# Designing a nanobody against a Collinsella helicase domain protein

The target is a UvrD-like helicase C-terminal domain-containing protein from Collinsella.

Target sequence: MVYPEFSPTASLRAASNETHNGVWAIPESLAQRYCEFLDPVILRRSVATQTANASSICNFGKAKGRTYDHVLIYPVADMASWLQDASTDLKPQTRSKLYVAITRARFSAGFVVADNKINELPDTLSVWKP

Starting nanobody, numbered sequentially like the target rather than by an antibody scheme: EVQLVESGGGLVQAGDSLRLSCTASGRTSRIRDIAWFRQAPGKEREFVSVIARVFGPTDYADSVRGRFSISADSAKNTVYLQMNSLKPEDTAVYYCAVAVRLGLRLATRPEQYDHWGQGTQVTVSS

Backbone model:
């Protein structure tokens, strides 16, 4: 019996929807593993952003009005600075994209964070580990 | 850690106004949302108002909407609750609370808040 790409993956995603909630920091080196774990919708600024592979990859503006179980956000620089320090002033366009990106998530929103910045994050974000 | 000090409570008559202040100190760069909650004797702590950086600037419980106004002075790390047209039903200990964790939605439940002040008593007599 060898049809492995179907049933077990669906069961794992259903369980993850109930146990993997909230906002997470995802080390960049683990982004592909994270996508294999959840198959989130990837949100990014443009096609120029290099991302992990996922079933759906979408620009921030195109995600408006839709809701997904899980999103993985590739932040722009102002968003990344804000993750490090919540007092960072967000320009109106960046704040609007951040709002839209996070609120697309039904269960979890992950932010890709450069590996060398993970240890600098405030303790207010959970860091995902496989 | 974040410390919170509330002030401005007191005894007033129905119809009066009162302004509460909440000043945050310590690691204030971690603050994502600041809210007011209140607790009347024998009741659970209930949401009053919140100010947030991402999910919209402000929100209010239906029972206070149109009478209360939340505002912030970020330079002083202070949040204000202007309470107008006070009613005896507004009598409670008012708590300032801070969420440092970013959630998926606006934080209106007590368990979403990480740091709390000591509370300030507001008493509204008939």
């Amino acid at each position: 019996m060898v049809y492995p790409e179907f049933s077990p993956t669906a069961s794992l995603r259903a369980a993850s929807n109930e146990t993997h909630n909230g906002v997470w920091a995802i080390p960049e080196s683990l982004a592909q593993r994270y996508c294999e774990f959840l198959d989130p919708v990837i949100l990014r600024r443009s096609v120029a952003t290099q991302t992990a592979n996922a079933s759906s990859i979408c620009n921030f503006g195109k995600a408006k009005g839709r809701t997904y179980d899980h999103v993985l956000i590739y932040p722009v620089a102002d968003m990344a600075s804000w993750l490090q320090d919540a007092s960072t002033d967000l320009k109106p366009q960046t704040r609007s994209k951040l709002y839209v990106a996070i609120t697309r998530a039904r269960f979890s929103a992950g932010f890709v964070v450069a590996d060398n910045k993970i240890n600098e994050l405030p303790d207010t974000l959970s860091v995902w580990k496989p | 850690e974040v410390q919170l000090v509330e002030s401005g409570g007191g005894l007033v008559q129905a119809g009066d106004s009162l302004r509460l202040s909440c000043t945050a100190s310590g690691r204030t760069s971690r603050i994502r949302d600041i809210a007011w909650f209140r607790q009347a004797p024998g009741k659970e702590r209930e949401f009053v108002s919140v100010i947030a950086r991402v999910f919209g600037p402000t929100d209010y419980a239906d029972s206070v909407r149109g009478r209360f106004s939340i505002s912030a002075d970020s330079a002083k790390n202070t949040v204000y609750l202007q309470m107008n047209s006070l009613k005896p039903e507004d009598t409670a200990v008012y708590y300032c609370a801070v969420a440092v964790r970013l959630g998926l939605r606006l934080a209106t439940r007590p368990e979403q808040y990480d740091h709390w002040g000591q509370g300030t008593q507001v008493t509204v007599s008939s």

Every structure and every effect on binding described here is a computational prediction, not a measurement.

## Step 1: S29A

Problem: With S29A in CDR1, is predicted binding to the target tightened or loosened?

Solution: Seemingly neither, by prediction, so the starting design remains the current lead. Binder S29 forms a backbone-to-backbone hydrogen bond with target A86, whereas alanine only grazes target A86 and S87. Binder R101 also loses its packing on target T124. Neither contact appears essential here.

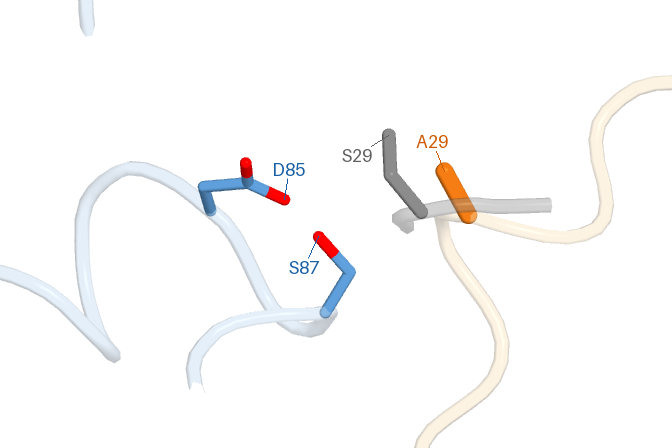
S29A near target D85 and S87, with the old side chain gray, the new one orange and target residues blue. Dashes in these pictures mark polar contacts in a single prediction; some don't hold up in repeat predictions, and the text doesn't count them.

## Step 2: V100A and L102F

Problem: Would the variant with V100A and L102F, both in CDR3, be expected to bind less well than the current lead?

Solution: No, comparable binding is predicted, and neither mutation is kept. Alanine gives up most of valine's contact with target T124. Phenylalanine keeps leucine's contacts with target V23 and W82, and trades I102 for L83, P122 and L125. Binder R32 gains hydrogen bonds to the backbone of target W82 and L83, and binder R53 meets target S87. Gains and losses may cancel.

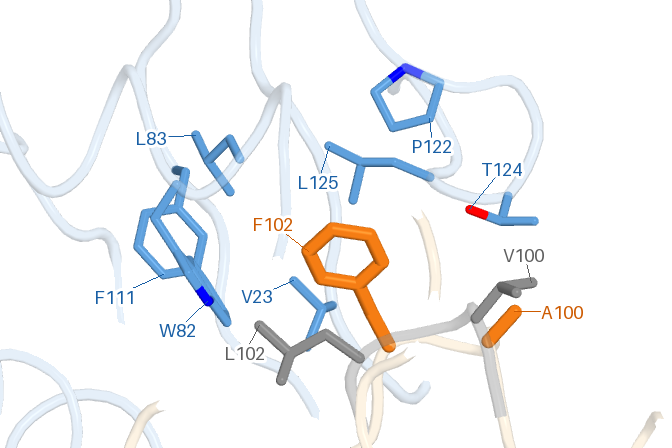
V100A and L102F with target V23, W82, L83, P122, T124 and L125.

## Step 3: L104N

Problem: Which better describes the CDR3 variant L104N in the prediction: a stronger binder than the current lead, or a weaker one?

Solution: A weaker one, as modelled, so it is dropped. Binder L104 nestles against target G22, A105, F107, S108 and A109, while the asparagine variant has no reliable placement. A polar amide is probably a poor substitute for leucine on this largely nonpolar patch.

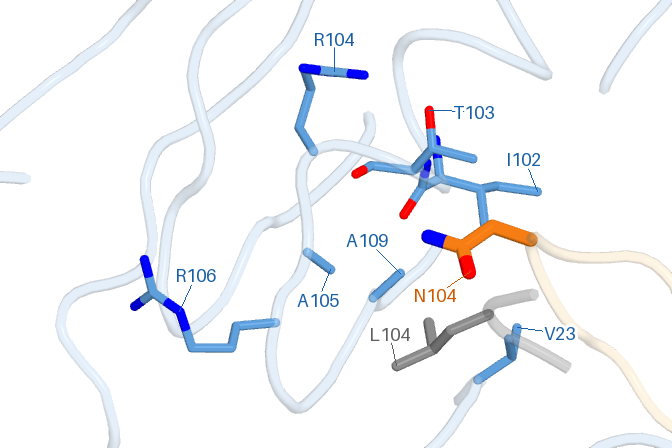
L104N laid onto the current lead's pose, near target V23, I102, A105 and A109.

## Step 4: R105K

Problem: Could R105K in CDR3 cost the binder some of its predicted grip?

Solution: Yes, the predicted grip loosens, and arginine stays. Binder R105 hydrogen-bonds to the backbone of target A105, but with lysine the binding arrangement is uncertain. Since both are positive, arginine's longer reach and flat hydrogen-bonding group may matter more than charge alone.

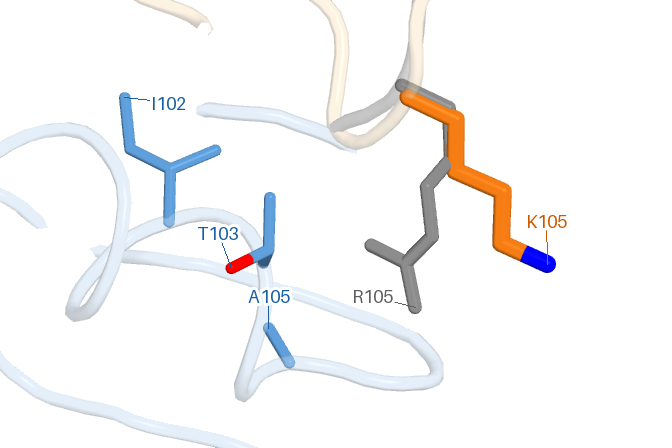
R105K beside target I102, T103 and A105.

## Step 5: P110L

Problem: Would P110L in CDR3 disrupt modelled binding to the target?

Solution: No, it greatly enhances computed binding, and this variant becomes the current lead. Neither proline nor leucine touches the target consistently. Elsewhere, binder R32 gains hydrogen bonds to the backbone of target W82 and L83, binder R53 meets target S87, and binder L102 leaves target I102. Those gains also appear in step 2 without benefit, so contacts do not explain the result. Removing proline's constraint may let the loop settle differently.

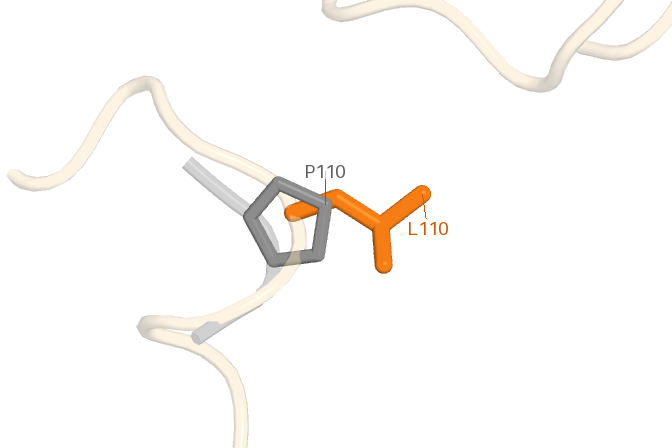
P110L, with no target residue close enough to be drawn.

## Step 6: S29Y and G103K

Problem: With S29Y in CDR1 and G103K in CDR3, is the nanobody expected to bind any differently from the current lead?

Solution: Yes, it is predicted to bind far more weakly, and both are discarded. Tyrosine keeps the backbone bond to target A86, and lysine, like glycine, only brushes target V23 and I102. Binder L104 even gains contact with target V23. The contacts leave the loss unexplained, and either larger side chain could be responsible.

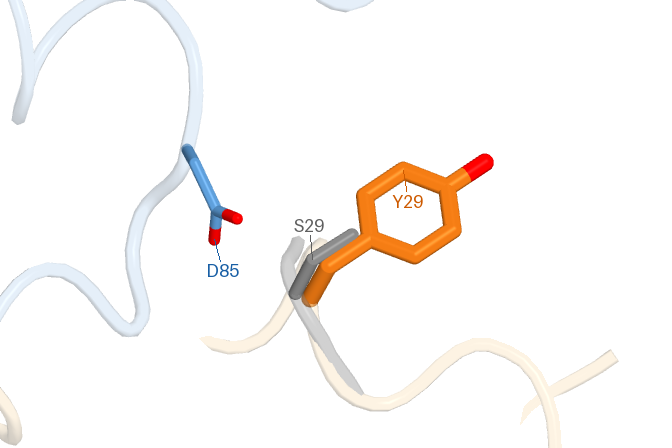
S29Y beside target D85.

## Step 7: L104I

Problem: With L104I in CDR3, is computed binding tightened or loosened?

Solution: Loosened, by the look of the prediction, so leucine stays. Isoleucine keeps target G22, A105 and F107 and adds I102, but loses S108 and A109. Binder R105 also slips off target T103. Taken with L104N, this suggests the site needs leucine's shape as well as its hydrophobicity.

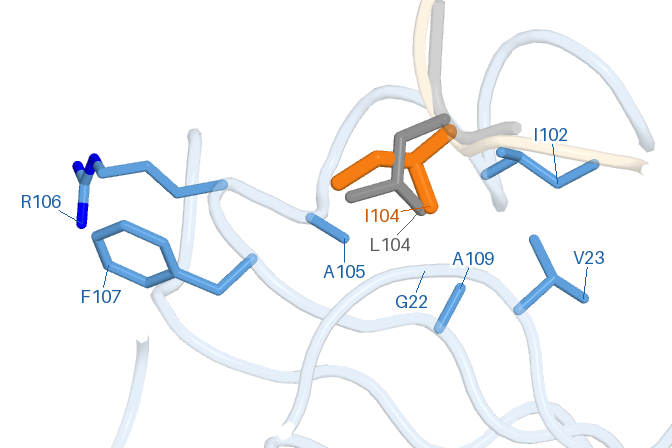
L104I among target G22, I102, A105, F107 and A109.

## Step 8: P57T

Problem: Is the CDR2 variant P57T predicted to bind less well than the current lead?

Solution: No, better binding is expected, and P57T joins the current lead. Threonine rests against target Y99 just as proline does, while binder R105 loses contact with target T103. No new contact accounts for the gain, though a less constrained backbone may help.

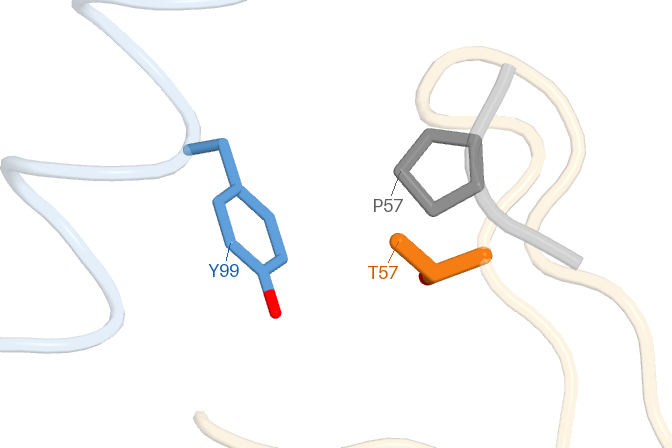
P57T beside target Y99.

## Step 9: S29W and L102P

Problem: Is the variant with S29W in CDR1 and L102P in CDR3 modelled as a stronger binder than the current lead, or a weaker one?

Solution: A much weaker one, by prediction, and it is set aside. In the current lead, binder S29 bonds to target A86 and binder L102 lies against target V23 and W82. The variant cannot be placed dependably. Tryptophan might crowd the target loop, or proline might distort CDR3, but the pair cannot be separated.

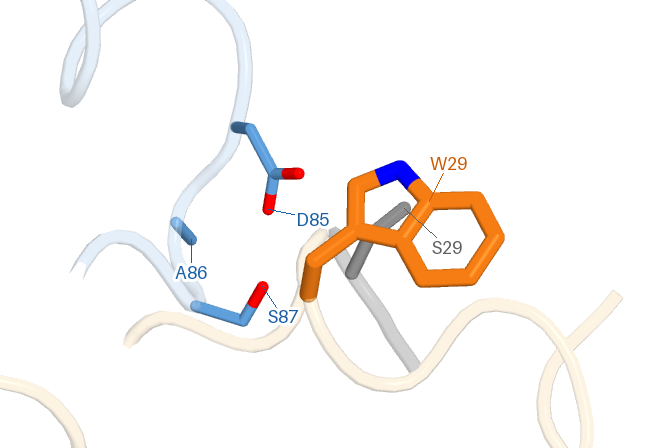
S29W laid onto the current lead's pose, near target D85, A86 and S87.

## Step 10: V100Q and L104E

Problem: Could V100Q and L104E, both in CDR3, cost the binder some of its predicted grip?

Solution: Yes, the modelled grip loosens sharply, so neither is kept. Binder V100 packs against target T124 and bonds to it through the backbone, while binder L104 covers the patch around target A109. The variant has no trustworthy pose. Burying glutamate's charge is likely costly, consistent with L104N, although glutamine may contribute too.

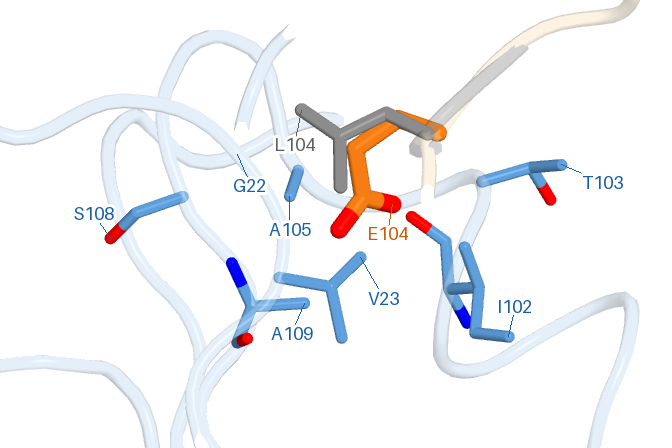
L104E laid onto the current lead's pose, near target G22, V23, A105, S108 and A109.

## Step 11: E111T

Problem: Would E111T in CDR3 disrupt computed binding?

Solution: No, predicted binding looks undisturbed, and the current lead is unchanged. Neither side chain makes lasting contact with the target, which may explain why the negative charge is dispensable.

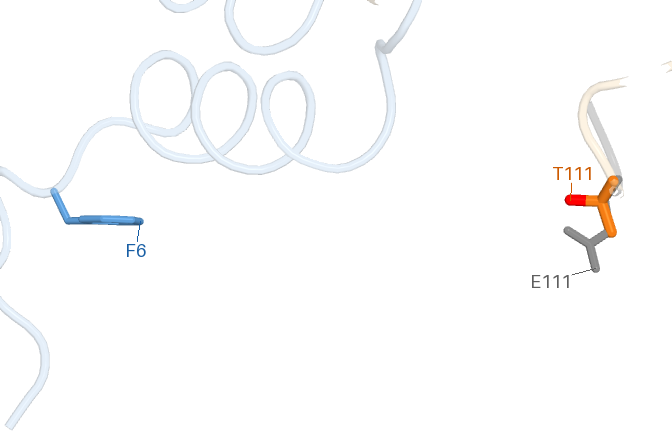
E111T with target F6.

## Step 12: V54A and G103S

Problem: With V54A in CDR2 and G103S in CDR3, is the nanobody predicted to bind any differently from the current lead?

Solution: Yes, it is expected to bind more strongly, and both are carried forward. Alanine keeps valine's contact with target W82 but loses L90 and, in this model, a backbone hydrogen bond to R95. Serine skims target V23 and I102 as glycine does. Binder R53 gains contact with target A86, perhaps because CDR2 sits closer, but neither mutation can be credited alone.

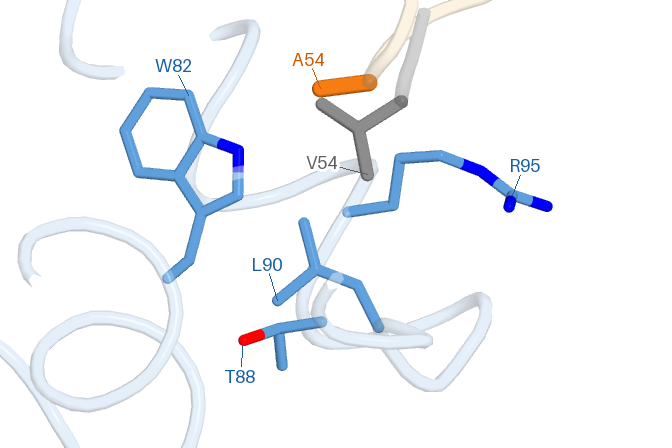
V54A among target W82, T88, L90 and R95.

## Step 13: S29I and F55M

Problem: With S29I in CDR1 and F55M in CDR2, is modelled binding tightened or loosened?

Solution: Greatly loosened, in the prediction, so both are rejected. Binder S29 bonds to target A86, and binder F55 leans on target R95, L98 and Y99. No convincing arrangement emerges for the variant. Flexible methionine may replace the aromatic ring poorly, but every variant with a bulky residue at binder position 29 also fares badly, so the cause is unresolved.

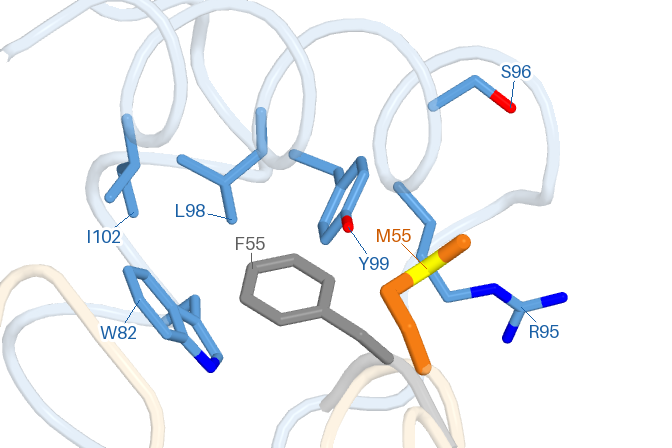
F55M laid onto the current lead's pose, near target W82, R95, L98, Y99 and I102.

## Step 14: V100L and A107P

Problem: Would the variant with V100L and A107P, both in CDR3, be expected to bind less well than the current lead?

Solution: No, better binding is predicted, and both enter the current lead. Leucine preserves valine's packing and backbone bond with target T124, and binder R30 gains contact with target P122. Binder position 107 makes no steady target contact before or after. Leucine may fit better, proline may steady the loop, or both.

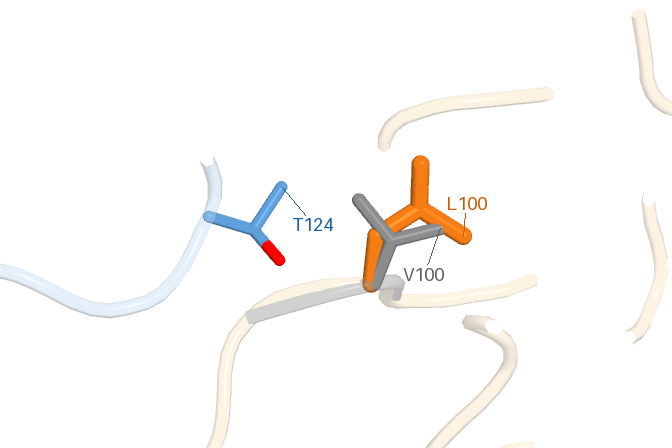
V100L beside target T124.

## Step 15: R32Y and S103G

Problem: Is combining R32Y in CDR1 with S103G in CDR3 predicted to give a stronger binder than the current lead, or a weaker one?

Solution: A weaker one, as computed, so neither is adopted. Tyrosine lies against target W82 and A86 but lacks arginine's hydrogen bonds to the backbone of target W82 and L83. Binder L100 also stops packing on target T124. Glycine, like serine, only grazes target V23 and I102. The missing bonds are a plausible cause, though S103G also undoes part of step 12.

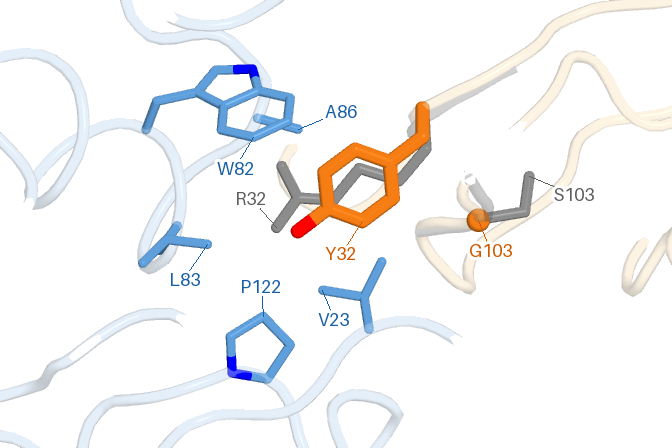
R32Y and S103G with target V23, W82, L83, A86 and P122.

## Step 16: L100Y and S103D

Problem: Could L100Y and S103D, both in CDR3, cost the binder some of its modelled grip?

Solution: Yes, the predicted grip loosens greatly, and the current lead stands. Tyrosine retains both interactions with target T124, while aspartate brushes target V23 but no longer I102. The nanobody shifts, pulling binder R30 off target P122 and binder L104 off target A105 and F107. Tyrosine's bulk or aspartate's charge beside nonpolar residues could be the cause.

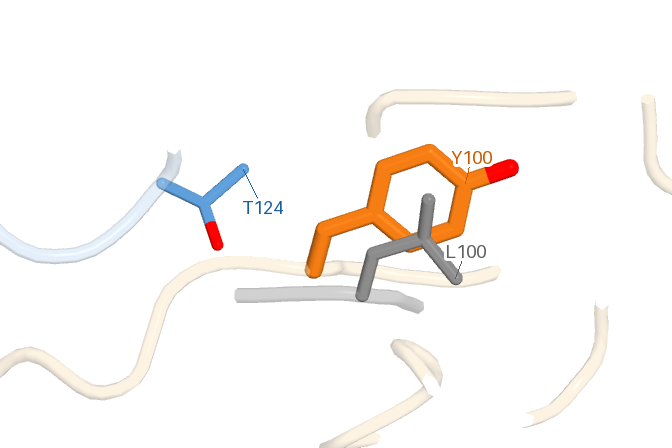
L100Y beside target T124.

## What this target wants from a binder

The best design carries V54A, P57T, V100L, G103S, A107P and P110L. It is predicted to bind far better than the starting nanobody, with a confidently modelled interface.

Final sequence: EVQLVESGGGLVQAGDSLRLSCTASGRTSRIRDIAWFRQAPGKEREFVSVIARAFGTTDYADSVRGRFSISADSAKNTVYLQMNSLKPEDTAVYYCAVALRLSLRLPTRLEQYDHWGQGTQVTVSS

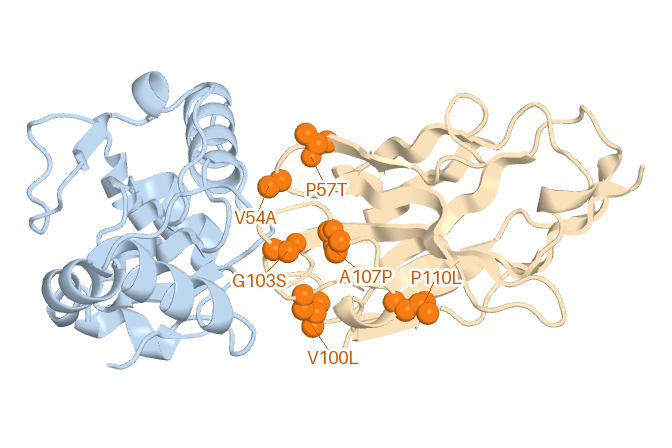
The final complex, with the target pale blue, the binder pale orange and side chains that differ from the start as orange spheres.

The predictions favor a hydrophobic center. Binder position 104 prefers leucine against target G22, V23, A105 and F107 through A109. Binder L102 covers target V23 and W82, F55 meets target R95, L98 and Y99, and L100 meets target T124. Small binder residues sit alongside, with A54 on target W82 and T57 on target Y99.

Arginines supply polar contacts. Binder R105 bonds to the backbone of target A105, and R32 to that of target W82 and L83. Binder R30 forms a salt bridge with target D123, and R101 bonds to target T124 and S126, although these two arginines are never mutated here.

The predictions argue against asparagine or isoleucine at binder position 104 and lysine at 105. Bulk at 29, charge at 103, proline at 102 and polar side chains at 100 also look risky, though each is seen only in paired mutations. Finally, loop residues away from the target deserve attention, since replacing proline with leucine at binder position 110 gives the largest predicted gain without a steady contact of its own.